The target is the UBX domain of Plant UBX domain-containing protein 10 from Arabidopsis thaliana.

Target sequence: KGPDVTQVLVRFPNGERKGRMFKSETKIQTLYDYVDSLGLLDTEEYSLITNFPRTVYGRDKESMSLKDAGLHPQASLFI

Starting nanobody, numbered sequentially along the chain: ELQLVESGGGLVQAGGSLTVSCAASGDGFSTATVGWSRQAPGKERELVAEIGSKGGTYYADTVKGRFTISRDNAKNTLYLQMNSLKPEDTAMYYCAADEFISPDGVKTHWGQGTQVTVSG

Here is the predicted structure of the unmutated complex.
């Protein structure tokens, strides 16, 4: 939508597809909070992953913004 | 509403190549994440490849190095070039587009599918 908006799509192991728009300065911690709020996972022990190039956005990156992580303006994340 | 129609499926010998296409009509193709999924008889539908509006791609491990996804936004068309085909690639291939309809709402549009059969 706007130049500071990041579209994030999340692919779940069961085939579910969910998505939300975030400001580009949003922290990766917020992605984890969003995914947890959906109630589609039985565990909190998972990582958000891009697959080309493959990058794991684990707990060590929770304070990184979506823009600095290279996820802006659009990203697909896998679990 | 965005509508998707696949074409290009058929019978091909193992080791051969085939390109399937997905023609989109309506608004939203150029800004959508689009991709291919496949479903073999008796199996669940699986994501094969996708490509974002800015060109970022994903490939399932089972097809990496053999399949290439591309899009032509001027023609509203999505392609999947399939090389080195194997009998296990036999499936109905579906085009899908993920459209943000609100800040937290995504609608997935699906085509009707095109059959790819790999013999040998």
């Amino acid at each position: 939508k706007g130049p500071d908006v990041t579209q994030v799509l999340v692919r779940f192991p069961n085939g579910e597809r969910k998505g939300r728009m975030f400001k580009s300065e949003t922290k990766i911690q917020t992605l984890y909070d969003y995914v947890d709020s959906l109630g589609l996972l039985d565990t909190e022990e998972y990582s958000l992953i891009t697959n080309f190039p493959r990058t794991v956005y684990g707990r060590d990156k929770e304070s990184m913004s979506l823009k600095d992580a290279g996820l802006h303006p659009q990203a697909s994340l896998f679990i | 509403e965005l509508q998707l129609v696949e074409s290009g499926g058929g019978l091909v010998q193992a080791g051969g190549s085939l390109t399937v296409s997905c023609a989109a009509s309506g608004d939203g193709f150029s800004t959508a994440t689009v991709g291919w999924s496949r479903q073999a008889p008796g199996k669940e539908r699986e994501l094969v490849a996708e490509i974002g509006s800015k060109g970022g791609t994903y490939y399932a491990d089972t097809v990496k190095g053999r399949f290439t996804i591309s899009r032509d936004n001027a023609k509203n068309t999505l392609y999947l070039q399939m090389n080195s085909l194997k009998p296990e690639d036999t499936a109905m291939y579906y085009c899908a587009a993920d459209e943000f309809i609100s800040p937290d709402g995504v609608k997935t549009h699906w085509g009707q599918g095109t059959q790819v059969t790999v013999s040998g």

All structures and binding effects here are computed, and would take experiments to confirm.

What does F100T in the nanobody's CDR3 do to binding?

Prediction: The mutant ranks far lower than the starting design, which remains the reference. Phe100 lies against the target's Gln7, Leu9, Gly19, Arg20 and Met21, whereas the mutant cannot be placed reliably on the target. Threonine is probably too small to replace a ring that spans neighboring strands.

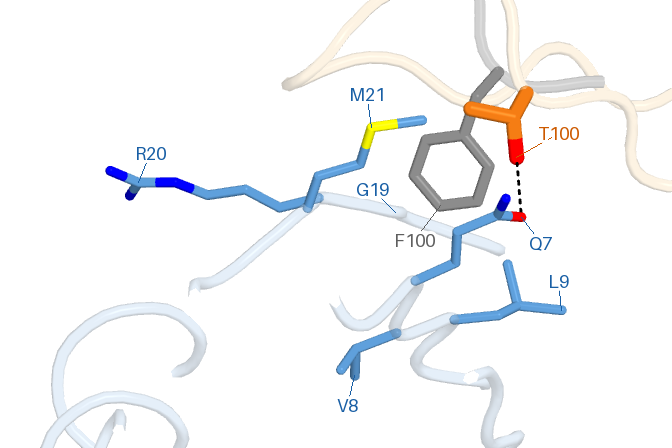
F100T is shown with the old side chain gray, the new one orange, and target residues including Gln7, Leu9 and Met21 blue. These views use one predicted model apiece and draw its polar contacts as dashes; the text counts only contacts that most of the models share.

How does Y58G in CDR2 fare?

Prediction: It ranks about level, so the reference stays. Tyr58 rests on the target's Asn51 and Phe78, while glycine only grazes target Phe52. The binder's Glu50 gains contact with that phenylalanine but loses its hydrogen bond to target Ser76. These contacts do not explain why removing the ring costs so little.

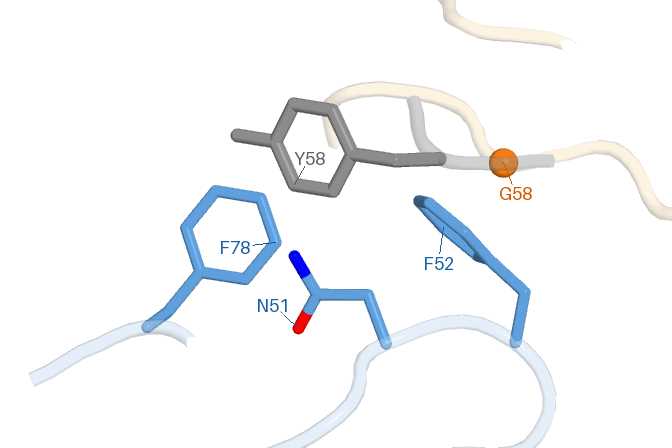
Y58G is shown beside target Asn51, Phe52 and Phe78.

What follows from combining T31S in CDR1 with T57V in CDR2?

Prediction: The pair is predicted to boost binding, and this mutant becomes the reference. Residue 31 only skims the target's Gln7 and Gln74 before and after. Val57 settles against target Phe52, which Thr57 hardly reaches. A methyl in place of a hydroxyl plausibly suits that aromatic ring, though this mutant alone cannot apportion the credit.

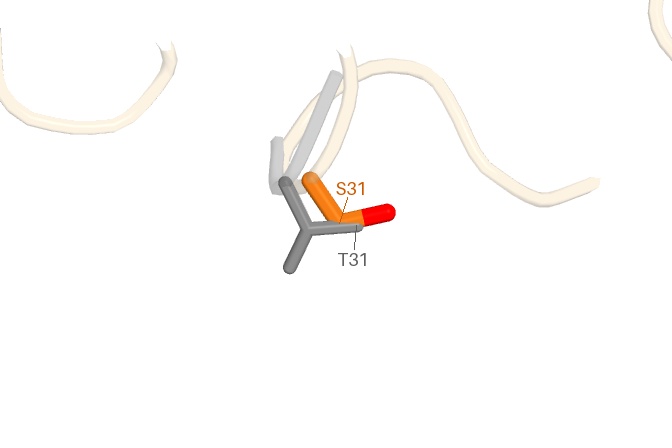
T31S is shown with no target residue near enough to draw.

How do G52L in CDR2 and F100H in CDR3 act together?

Prediction: They are predicted to diminish binding and are not kept. The binder's Leu52 presses on target Gln74, which glycine scarcely meets. His100 retains the target's Gln7, Gly19 and Met21 and adds Val8, but gives up Leu9 and Arg20. The binder's Thr33 and Val106 also leave Leu9. Uncovering this leucine may be costly, but either substitution could be responsible.

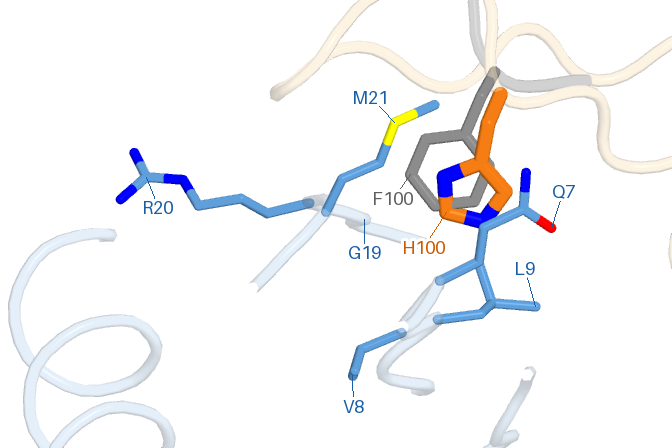
F100H is shown among target Gln7, Val8, Leu9, Gly19, Arg20 and Met21.

What is the effect of P103E in CDR3?

Prediction: Expected binding is essentially unchanged, and the reference keeps Pro103. Both residues form a backbone-to-backbone hydrogen bond with target Met21. Glutamate also leans on Met21 and forms a salt bridge with target Lys1, perhaps worth little because chain ends tend to be mobile and solvated.

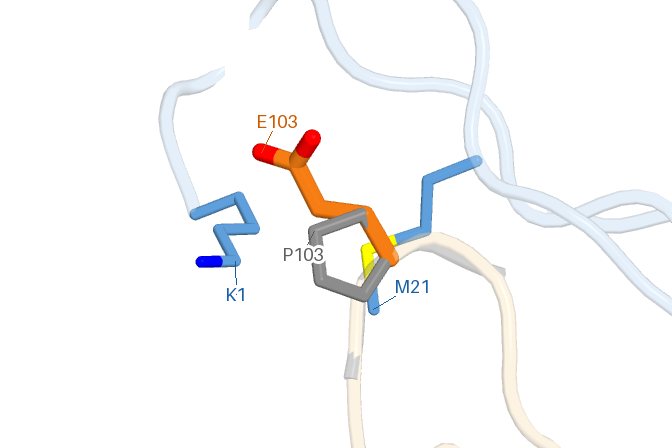
P103E is shown with target Lys1 and Met21.

Where does E50I in CDR2 rank?

Prediction: It ranks far lower and is discarded. Glu50 forms a salt bridge with the target's Arg11 and a hydrogen bond with its Ser76. Isoleucine's side chain can supply neither, which likely explains why no dependable bound arrangement emerges.

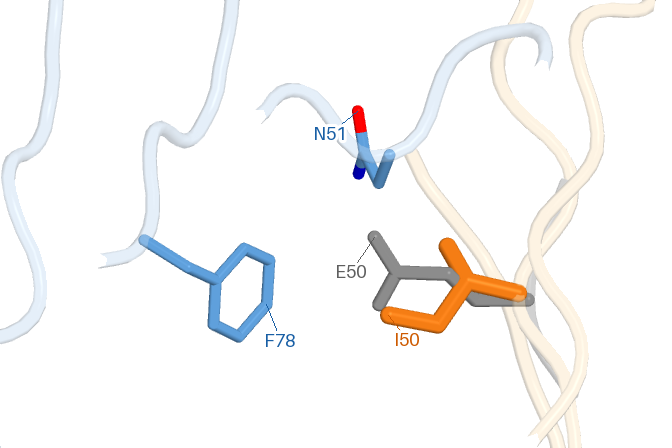
E50I is shown near target Asn51 and Phe78, with the old binder laid onto the new pose.

What happens with V57T, which restores the original CDR2 residue?

Prediction: The reversal is a predicted loss, so Val57 stays. Valine's packing against target Phe52 gives way to glancing contact with Asn51 and Phe52, and the binder's Ser53 loses a hydrogen bond to target Gln74. Since Ser31 is still present, this comparison isolates a benefit from valine, probably its nonpolar fit against the ring.

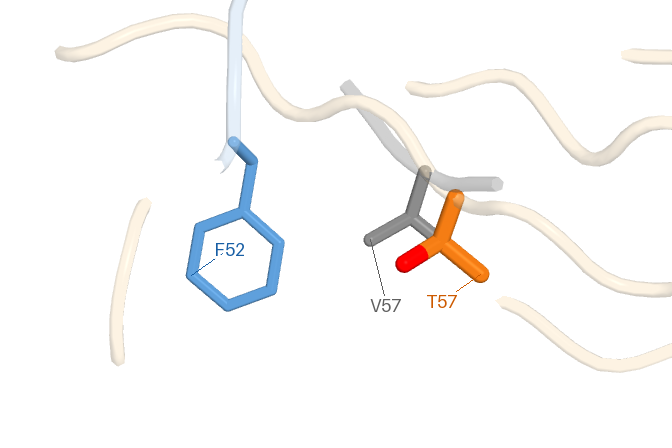
V57T is shown next to target Phe52.

How does V57W compare at the same position?

Prediction: It ranks about even with the reference, which retains valine. Tryptophan also lies against target Phe52. Taken with the threonine result, this suggests that nonpolar contact matters here and that extra size adds little.

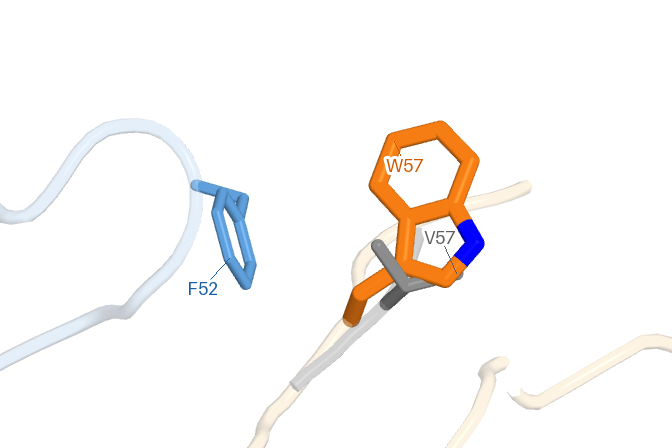
V57W is shown next to target Phe52.

What does Y58G do now that the reference carries Ser31 and Val57?

Prediction: Here it is predicted to destabilize the complex, and Tyr58 stays. Glycine again forfeits packing against the target's Asn51 and Phe78. The binder's Thr33 and Phe100 also come away from target Leu9, and its Ser53 loses a backbone hydrogen bond to target Gln74. The same substitution is neutral in the starting design, so the ring's value appears to depend on the surrounding sequence.

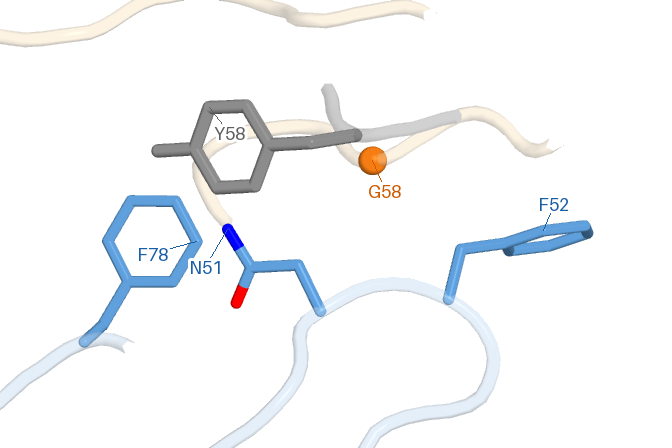
Y58G is shown with target Asn51, Phe52 and Phe78.

How does the complex respond to T108K in CDR3?

Prediction: The result is a large predicted loss, leaving the reference as it is. Thr108 sits against target Arg17, and the lysine mutant yields no trustworthy model of the complex. A longer, positively charged side chain beside arginine may bring both crowding and repulsion.

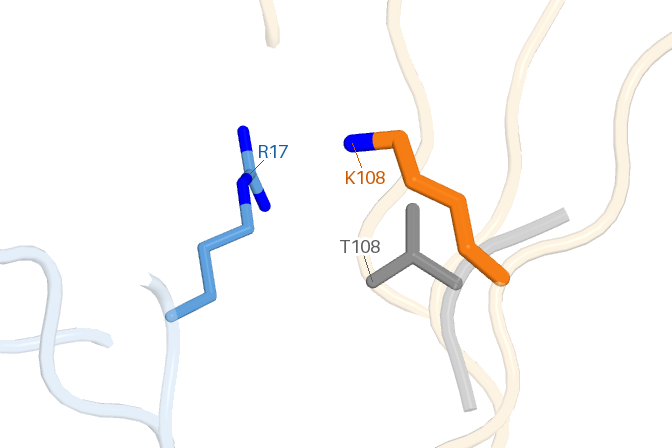
T108K is shown beside target Arg17.

What comes of pairing G52F and V57I in CDR2?

Prediction: This mutant ranks far lower and is set aside. The new phenylalanine reaches the target's Phe52, Gln74 and Ala75, while Ile57 keeps only a trace of valine's contact with target Phe52. The binder's Ser53 loses its backbone hydrogen bond to Gln74, and its Lys54 shifts from target Pro73 to Gln74. Bulk replacing Gly52 may displace CDR2, which would also fit the G52L mutant, but neither tests that position alone.

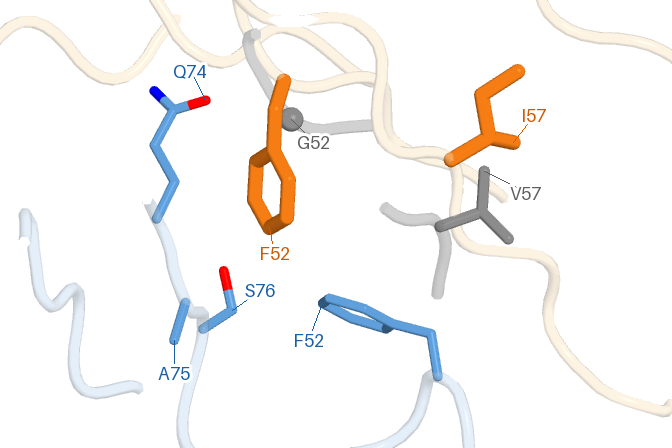
G52F and V57I are shown with target Phe52, Gln74, Ala75 and Ser76.

What does A96Q in CDR3 change?

Prediction: It is predicted to diminish binding, so Ala96 remains. Glutamine forms a hydrogen bond with target Arg17, which alanine only brushes. However, the binder's Thr108 loses Arg17, and its Thr33 and Phe100 lose target Leu9. The new bond apparently does not repay the disturbed packing.

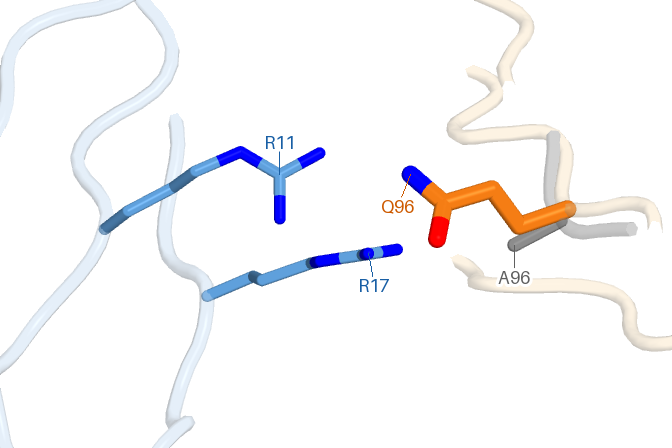
A96Q is shown with target Arg11 and Arg17.

How does V106L in CDR3 fare?

Prediction: It ranks slightly higher and becomes the reference. Leucine keeps valine's contacts with the target's Leu9 and Gly19 and extends to Arg17 and Lys18, although the binder's Thr33 slips off Leu9. The longer nonpolar side chain probably helps by covering more of the strand surface.

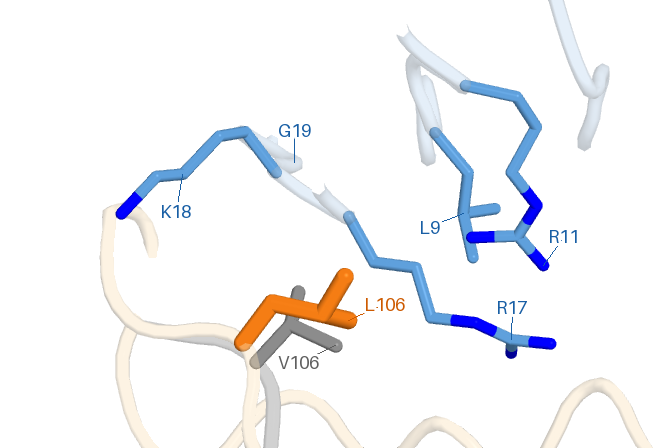
V106L is shown among target Leu9, Arg11, Arg17, Lys18 and Gly19.

What is the effect of D104T in CDR3?

Prediction: The substitution is predicted to destabilize the complex and is not carried forward. In the current reference, Asp104 forms a salt bridge with target Arg20. Threonine still touches that arginine but cannot complement its charge, a likely reason for the loss.

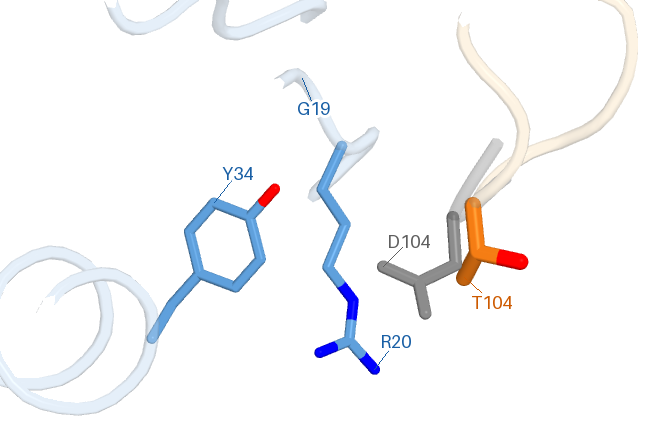
D104T is shown with target Gly19, Arg20 and Tyr34.

Where does T33I in CDR1 rank?

Prediction: It brings a slight predicted gain and becomes the reference. Thr33's hydrogen bond to target Gln74 is exchanged for isoleucine packing against both Gln74 and Leu9. Meanwhile, the binder's Phe100 gains the target's Val8 and loses Arg20 and Met21. Better nonpolar cover of Leu9 may narrowly outweigh what is given up.

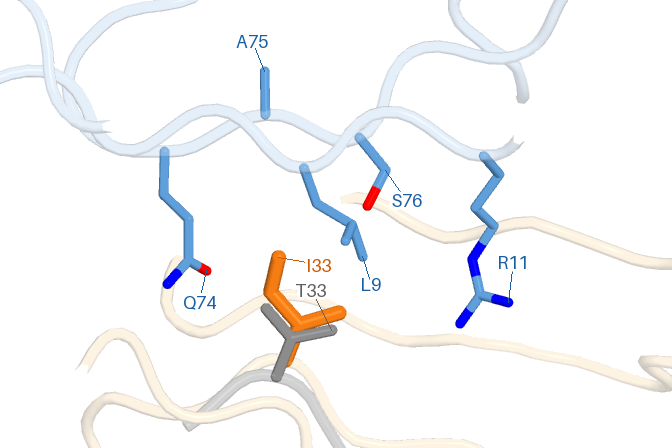
T33I is shown among target Leu9, Arg11, Gln74, Ala75 and Ser76.

The best design overall carries T31S, T33I, T57V and V106L. It ranks far higher than the start, and its interface is predicted with moderate confidence.

Final sequence: ELQLVESGGGLVQAGGSLTVSCAASGDGFSSAIVGWSRQAPGKERELVAEIGSKGGVYYADTVKGRFTISRDNAKNTLYLQMNSLKPEDTAMYYCAADEFISPDGLKTHWGQGTQVTVSG

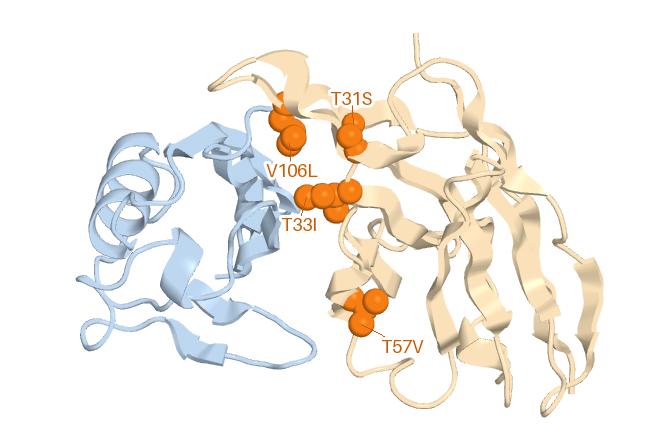
The whole final complex is shown with the target pale blue, the binder pale orange, and side chains that differ from the start as orange spheres.

The predictions favor a binder that covers the target's strands around Leu9 and Gly19 with nonpolar side chains: phenylalanine at 100, with smaller benefits from isoleucine at 33 and leucine at 106. They also favor acidic residues facing the target's arginines, namely Glu50 for Arg11 and Asp104 for Arg20, although the latter bridge is absent from the final model. The binder's Asp98 pairs with target Arg11 and Arg17 but is never varied. Beside the target's Phe52, valine or tryptophan at 57 serves about equally, and Tyr58 is worth keeping against target Asn51 and Phe78.

The predictions disfavor threonine at binder position 100, loss of the acid at 50 or 104, lysine at 108, glutamine at 96 and, less certainly, bulk at 52. Added salt bridges or hydrogen bonds do not by themselves raise predicted binding. The favored substitutions are mostly modest ones that extend nonpolar contact while preserving the charge pairing at the target's Arg11 and Arg17.